A minibinder for a bacterial multi-ubiquitin domain-containing protein

The starting design is a 71-residue minibinder that lays its β-strands against strands and loops of its target, a bacterial multi-ubiquitin domain-containing protein. Every structure and binding effect described here is computed, and none is measured.

Target sequence: MTNDKEKKVKQTTIIVNGREKTVSGKEIGFDELVRLAFEKPPIGQNICFTITFRKAMGNKPEGTLAEGDTVKVKKGTIFNVTATDKS

Starting design: STVTFTVSRKDVESNGLEAEEYNAFAQFFLEDGEIYAVVVYEDKNGDDVIRRKRATVDGDTATVTVTIPDD

The two are predicted to dock like this:
Amino acid sequence: MTNDKEKKVKQTTIIVNGREKTVSGKEIGFDELVRLAFEKPPIGQNICFTITFRKAMGNKPEGTLAEGDTVKVKKGTIFNVTATDKS
Amino acid sequence: STVTFTVSRKDVESNGLEAEEYNAFAQFFLEDGEIYAVVVYEDKNGDDVIRRKRATVDGDTATVTVTIPDD
């Protein structure tokens, strides 16, 4: 009768550019999504990231995420993160 | 039920390609020269299910087939 109780960890599995990611908490922000989407994010003054989401929690389950904002996530919330060079 | 997603290989390489069939949604991605898809669908209890599969590539098309339980 050894019941090894794991630590309380709030983990949510979301999808970022087709890849499963495990995140803590009920909300996720712009910068974290960029880091999740790219192992080596492109960096430059002309690089713009666009983030869209689907199946999020709340009254707006889909839309575009602005810098400085967050999305309420649930299992299966889907993000598309795109990098664009504004030449 | 069996749901099939077919996308252009070239479009997957541009990142973040999405497809939707009935009540299932798929995102395709490129990893190590191979194409994968993660499929999200809602089961009979209203819970989202996440499946990951490697796509079958034939020329310029990538295909993923997922069996979604009806029960």

At the centre, binder Gln27 hydrogen-bonds to the backbone of target Asn17, Gly18 and Phe79. Around it, binder Phe25, Phe29, Val38, Val40 and Ile50 cover a surface that includes target Ile15, Gly18, Gly76 and Ile78. Binder Glu31 forms a salt bridge with target Arg19, and binder Asp48 does the same with target Lys55 and Lys74. Each candidate is made from, and compared with, the best design so far, called the parent sequence.

The first candidate puts histidine in place of binder Gln27, and its predicted binding is about equal to that of the parent sequence. The binder adopts a different pose, trading glutamine's backbone hydrogen bonds for histidine's bonds to target Asn80 and Thr82. The new contacts may offset the old, but the edit is not kept.

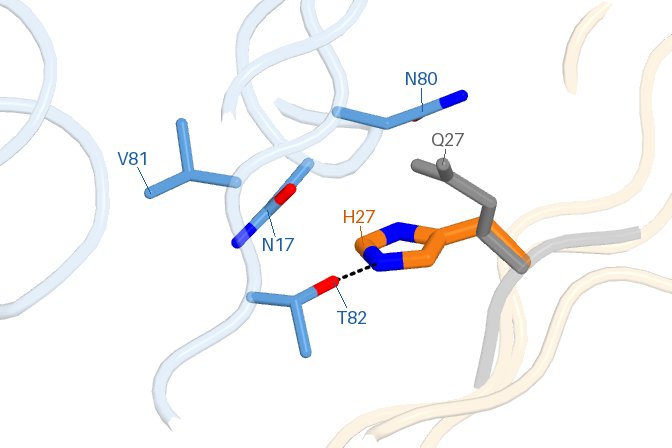
Histidine in place of binder Gln27 near target Asn17, Asn80 and Thr82, with the old binder overlaid on the new pose, the old side chain gray, the new one orange and target residues blue. Each close-up shows one of several predicted models, with close polar atoms joined by dashes; the text follows the consensus of the predictions, so the two can differ.

For binding to the target, valine in place of binder Phe28 with leucine in place of Arg52 is predicted to be highly detrimental. Neither original residue touches the target steadily, so contacts do not explain why the candidate has no reliable pose. One or both may support the binder's own fold.

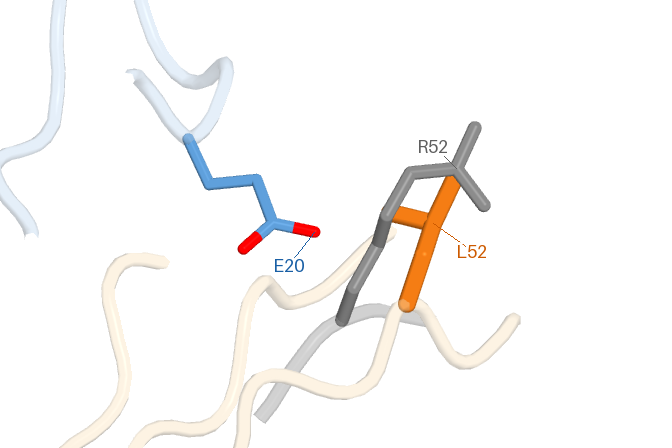
Leucine in place of binder Arg52, near target Glu20.

With aspartate in place of binder Glu18 and valine in place of Asp48, the complex is predicted to form about as readily. Asp18 turns a faint contact into a salt bridge with target Arg54. Val48 gives up the bridges to target Lys55 and Lys74 but rests against Lys75, making a backbone hydrogen bond there. A few contacts elsewhere disappear. Gains and losses may cancel, and the parent sequence stays.

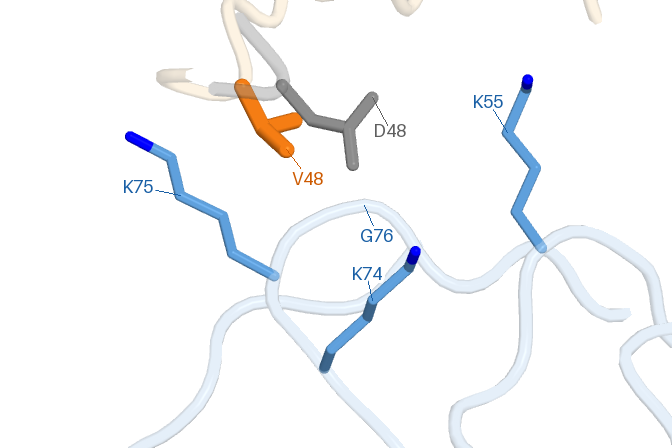
Valine in place of binder Asp48, near target Lys55, Lys74 and Lys75.

When aspartate in place of binder Glu18 and alanine in place of Val38 enter the parent sequence, predicted binding holds steady. Asp18 again pairs with target Arg54, while the small alanine loses valine's packing against target Ile15 and Gly18. The pose shifts, costing binder Gln27 its bond to target Gly18. Neither edit is kept.

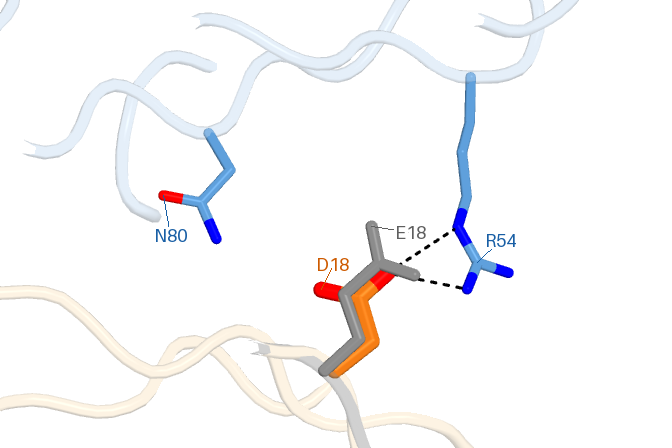
Aspartate in place of binder Glu18 near target Arg54 and Asn80, with the old binder overlaid on the new pose.

If the binder takes tyrosine in place of Phe29 and serine in place of Ile50, binding is expected to fall sharply. No dependable pose emerges. In the parent sequence, Phe29 lies on target Gly18 and Arg19, and Ile50 spans target Thr13, Ile15, Glu20, Lys75 and Gly76. A small polar serine probably cannot cover that patch, though the tyrosine may share the blame.

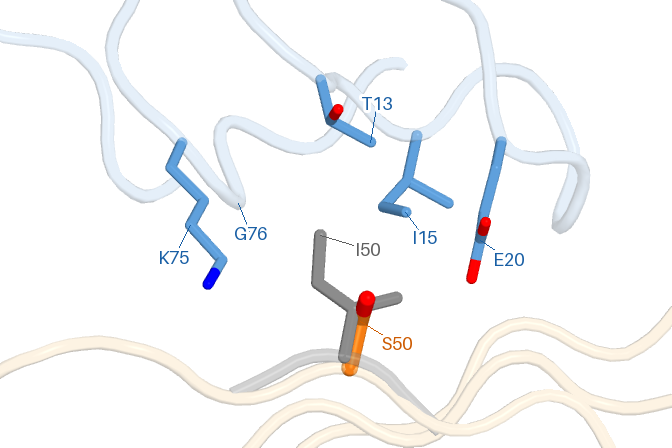
Serine in place of binder Ile50, overlaid on the earlier pose near target Thr13, Ile15 and Gly76.

As for alanine in place of Val38 alone, the binder is predicted to bind about as well as before. Packing against target Ile15 is lost and the pose shifts again, bringing new hydrogen bonds from binder Ser14 to target Thr84 and from binder Arg52 to target Asn17. The interface seems able to resettle around a smaller residue here. The parent sequence keeps its valine.

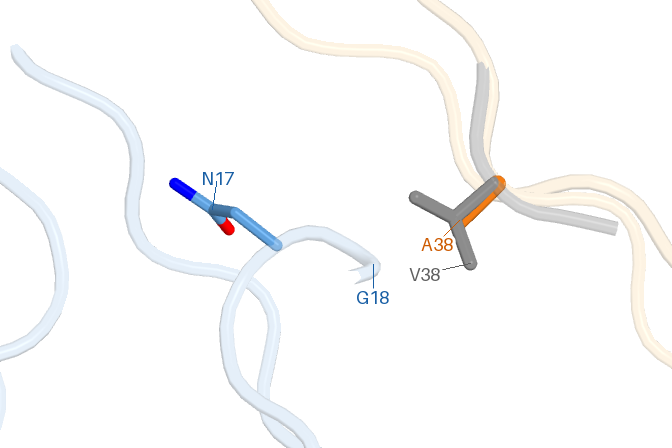
Alanine in place of binder Val38 near target Asn17 and Gly18, with the old binder overlaid on the new pose.

Alanine in place of binder Val40, set against the parent sequence, gives worse predicted binding. Valine fits against target Lys55, Gly76 and Ile78, whereas the alanine candidate cannot be placed with confidence. The trimming tolerated at binder position 38 appears to remove necessary nonpolar bulk here.

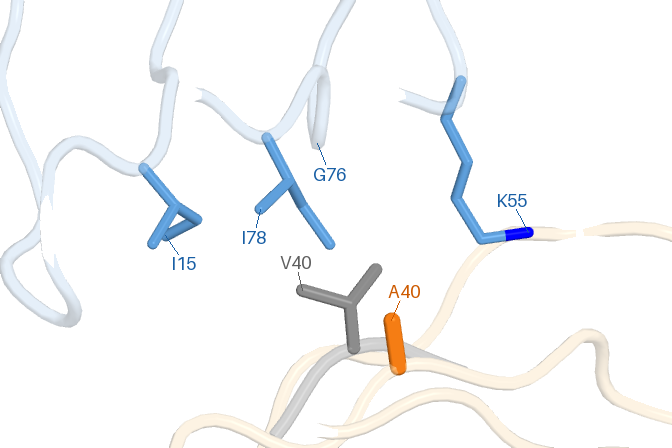
Alanine in place of binder Val40, near target Lys55, Gly76 and Ile78.

For target binding, phenylalanine in place of binder Asp48 is computed to be very harmful. It removes the charge that pairs with target Lys55 and Lys74, and the pose becomes uncertain. Because valine is tolerated here, at least alongside Asp18, the ring's bulk may matter more than the lost charge.

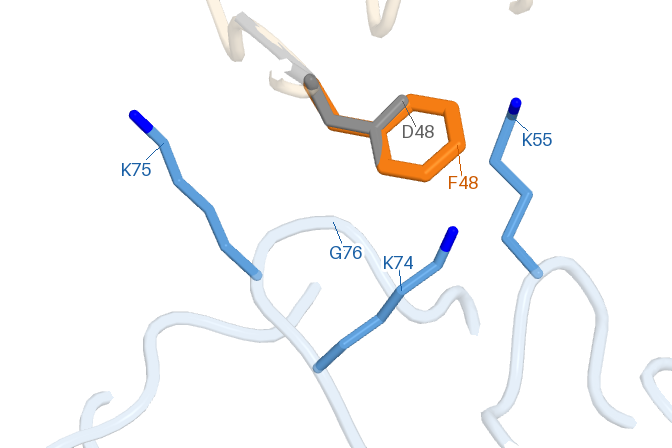
Phenylalanine in place of binder Asp48, overlaid on the earlier pose near target Lys55, Lys74 and Lys75.

With arginine in place of binder Glu18, the modelled complex forms less readily. Glutamate only grazes target Arg54, Ile78 and Asn80, yet the candidate has no settled pose. Repulsion from target Arg54 is a plausible cause, consistent with aspartate pairing with that residue.

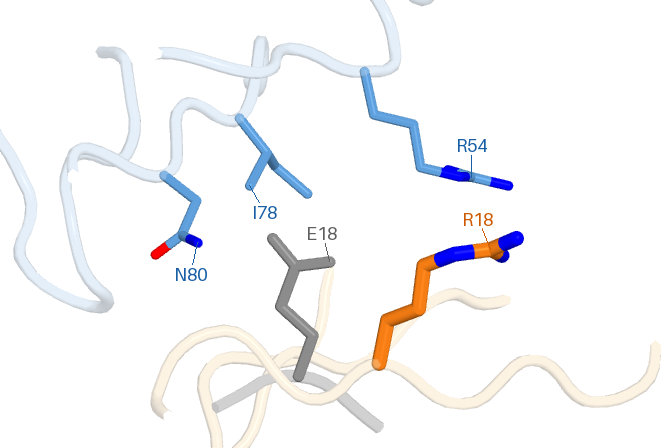
Arginine in place of binder Glu18, near target Arg54, Ile78 and Asn80.

When valine is introduced in place of binder Gln27, predicted binding declines. Valine's short nonpolar side chain cannot make glutamine's hydrogen bonds to the backbone of target Asn17, Gly18 and Phe79. Unlike histidine it offers no alternative polar contacts, which may be why no convincing pose appears.

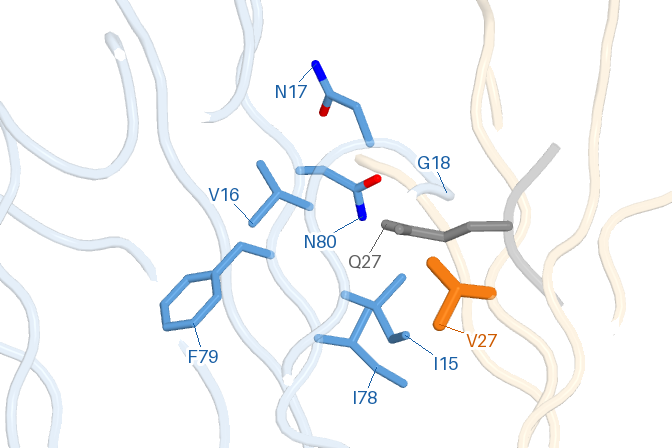
Valine in place of binder Gln27, near target Asn17, Gly18 and Phe79.

If the binder receives glutamate in place of Phe25 and histidine in place of Phe29, binding is expected to go down. The original rings cover target Arg54 and Ile78, and target Gly18 and Arg19, respectively. More polar replacements may weaken that packing, but the pose is unreliable and the two effects cannot be separated.

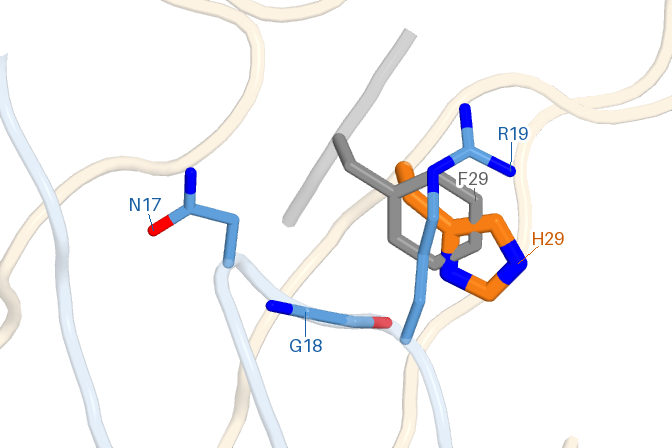
Histidine in place of binder Phe29, near target Asn17, Gly18 and Arg19.

As for alanine in place of Asn15 with glutamate in place of Val40, the binder ends up with weaker predicted binding. Its position on the target is unresolved. Asn15 only brushes target Asn17 and Asn80, so suspicion falls on placing a charge where valine meets target Gly76 and Ile78, although neither edit is tested alone.

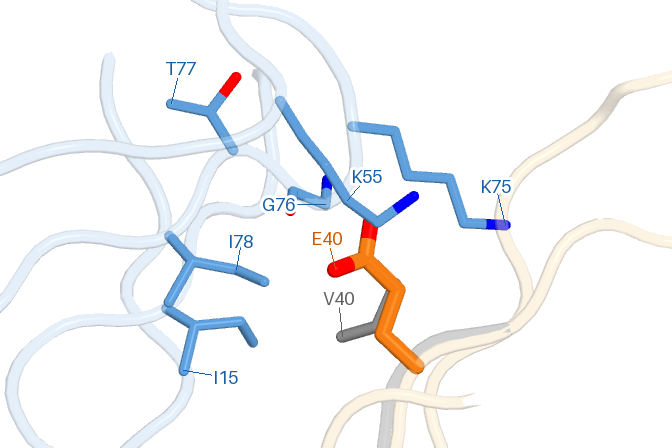
Glutamate in place of binder Val40, overlaid on the earlier pose near target Lys55, Gly76 and Ile78.

Isoleucine in place of binder Gly16, compared with the parent sequence, gives far better predicted binding. This loop glycine offers only a backbone hydrogen bond to target Asn80, whereas isoleucine presses a side chain against target Asn17. It probably buries more surface, and its branched shape may also restrain a flexible loop. This candidate becomes the parent sequence.

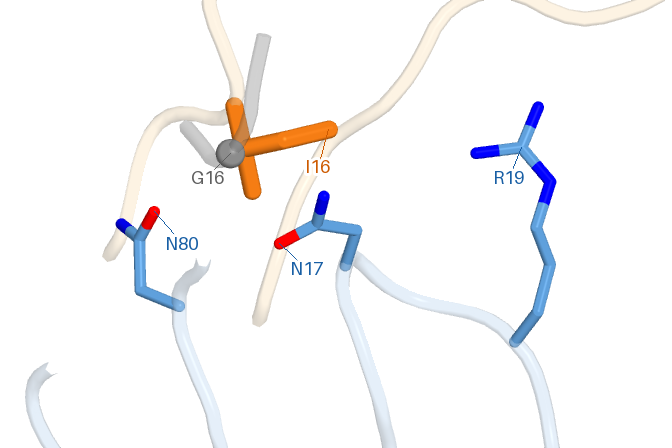
Isoleucine in place of binder Gly16, near target Asn17, Arg19 and Asn80.

For binding to the target, alanine in place of binder Phe29 with glutamate in place of Asp48 is predicted to be neutral. Alanine gives up most of the ring's contact with target Gly18 and Arg19, while glutamate preserves the salt bridge to target Lys74. The ring therefore looks dispensable in this setting, but the candidate is not carried forward.

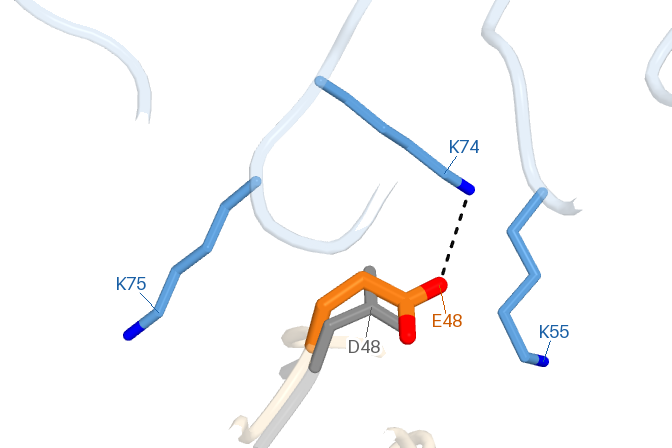
Glutamate in place of binder Asp48, near target Lys55, Lys74 and Lys75.

With isoleucine in place of binder Asn15 and alanine in place of Phe29, the complex is predicted to form more readily. The new isoleucine only skims target Asn80, where asparagine had no steady contact, and Ala29 sits against target Gly18 and Arg19 as the ring did. Nearby, binder Glu13 gains a salt bridge to target Arg19, and both it and binder Ser14 gain backbone hydrogen bonds to target Asn80. Some contacts lapse, including binder Ile16 with target Asn17 and binder Phe25 with target Ile78. The benefit may come from reseating the loop, though neither edit can claim it alone. Both join the parent sequence.

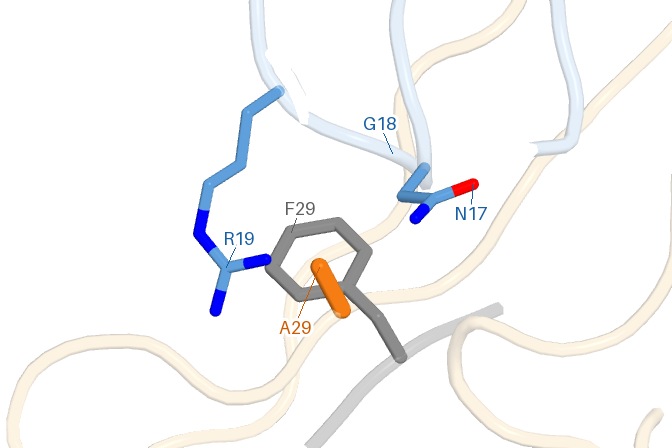
Alanine in place of binder Phe29, near target Asn17, Gly18 and Arg19.

When tyrosine is introduced in place of binder Gln27, predicted binding declines steeply. Glutamine still bonds to the target backbone while tucked against target Asn17, Gly18 and Ile78. A large, rigid ring probably cannot fit that space or reproduce those bonds, and no trustworthy pose results.

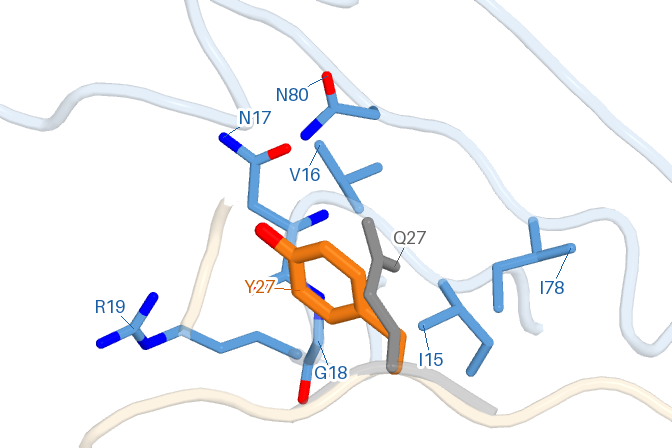
Tyrosine in place of binder Gln27, overlaid on the earlier pose near target Asn17, Gly18 and Ile78.

If glutamate alone is put in place of binder Asp48, binding is expected to stay flat. The longer acid keeps the salt bridges to target Lys55 and Lys74 and the backbone hydrogen bond to target Lys75. Flexible lysines can presumably accommodate either length. The parent sequence retains aspartate.

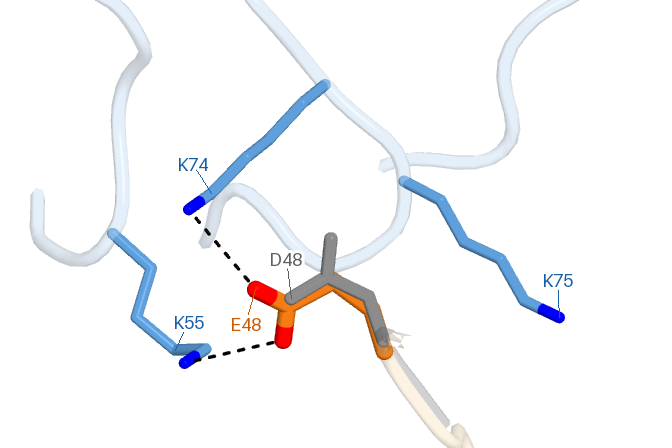
Glutamate in place of binder Asp48, beside target Lys55, Lys74 and Lys75.

As for glutamine in place of Ser14, the binder is modelled as binding about as well as before. Either residue makes a backbone hydrogen bond to target Asn80, which suggests that the side chain matters little. A new salt bridge between binder Glu42 and target Lys55 brings no evident advantage, and serine stays.

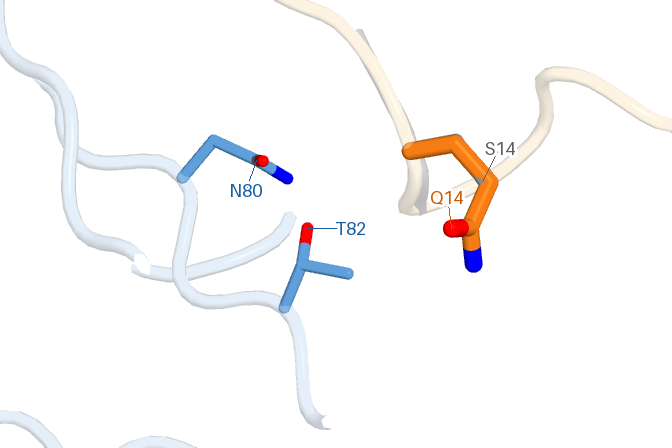
Glutamine in place of binder Ser14, near target Asn80 and Thr82.

Glutamate in place of binder Phe28, judged against the parent sequence, gives far worse predicted binding. The ring hardly reaches target Asn17 and Gly18, so lost contacts do not account for the absence of a reliable pose. Side chains alternate faces along a strand, and with binder Gln27 and Ala29 facing the target, Phe28 likely points into the binder's core, where a charge would be disruptive.

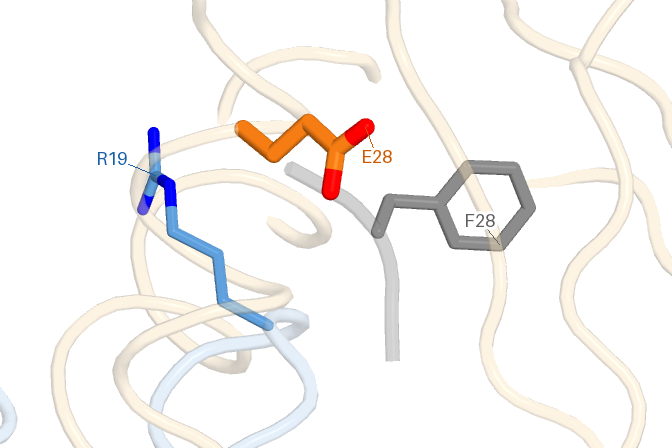
Glutamate in place of binder Phe28, overlaid on the earlier pose near target Arg19.

The best design overall carries isoleucine in place of Asn15, isoleucine in place of Gly16 and alanine in place of Phe29. It is predicted to bind far better than the starting design, and its interface is modelled with confidence.

Final design: STVTFTVSRKDVESIILEAEEYNAFAQFALEDGEIYAVVVYEDKNGDDVIRRKRATVDGDTATVTVTIPDD

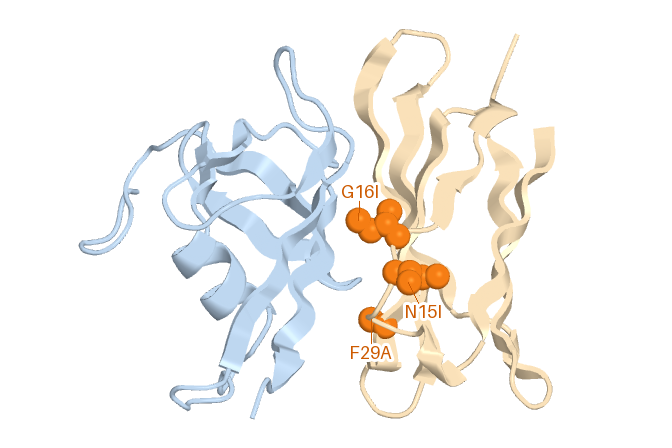
The whole final complex, with the target pale blue, the binder pale orange and the side chains that differ from the start as orange spheres.

The predictions favor a binder with a slender polar side chain at the centre of a nonpolar surface. Binder Gln27 supplies the hydrogen bonds to the target backbone, and of its replacements only histidine holds level, in a different pose. Around it they favor branched nonpolar residues at binder positions 16, 40 and, less certainly, 50. Ile16 brings the largest gain, and in the final design it lies against target Arg54, Ile78, Phe79 and Asn80. Binder positions 29 and 38 tolerate alanine, and Ala29 helps when paired with isoleucine at binder position 15.

At the rim, the models favor acids facing the target's basic residues: binder Glu13 and Glu31 for target Arg19, binder Glu18 for target Arg54, and either acid at binder position 48 for target Lys55 and Lys74. In the binder, they argue against arginine at 18, valine or tyrosine at 27, alanine and probably glutamate at 40, and phenylalanine at 48. They also favor keeping binder Phe28, which scarcely meets the target but may hold the binding surface in shape.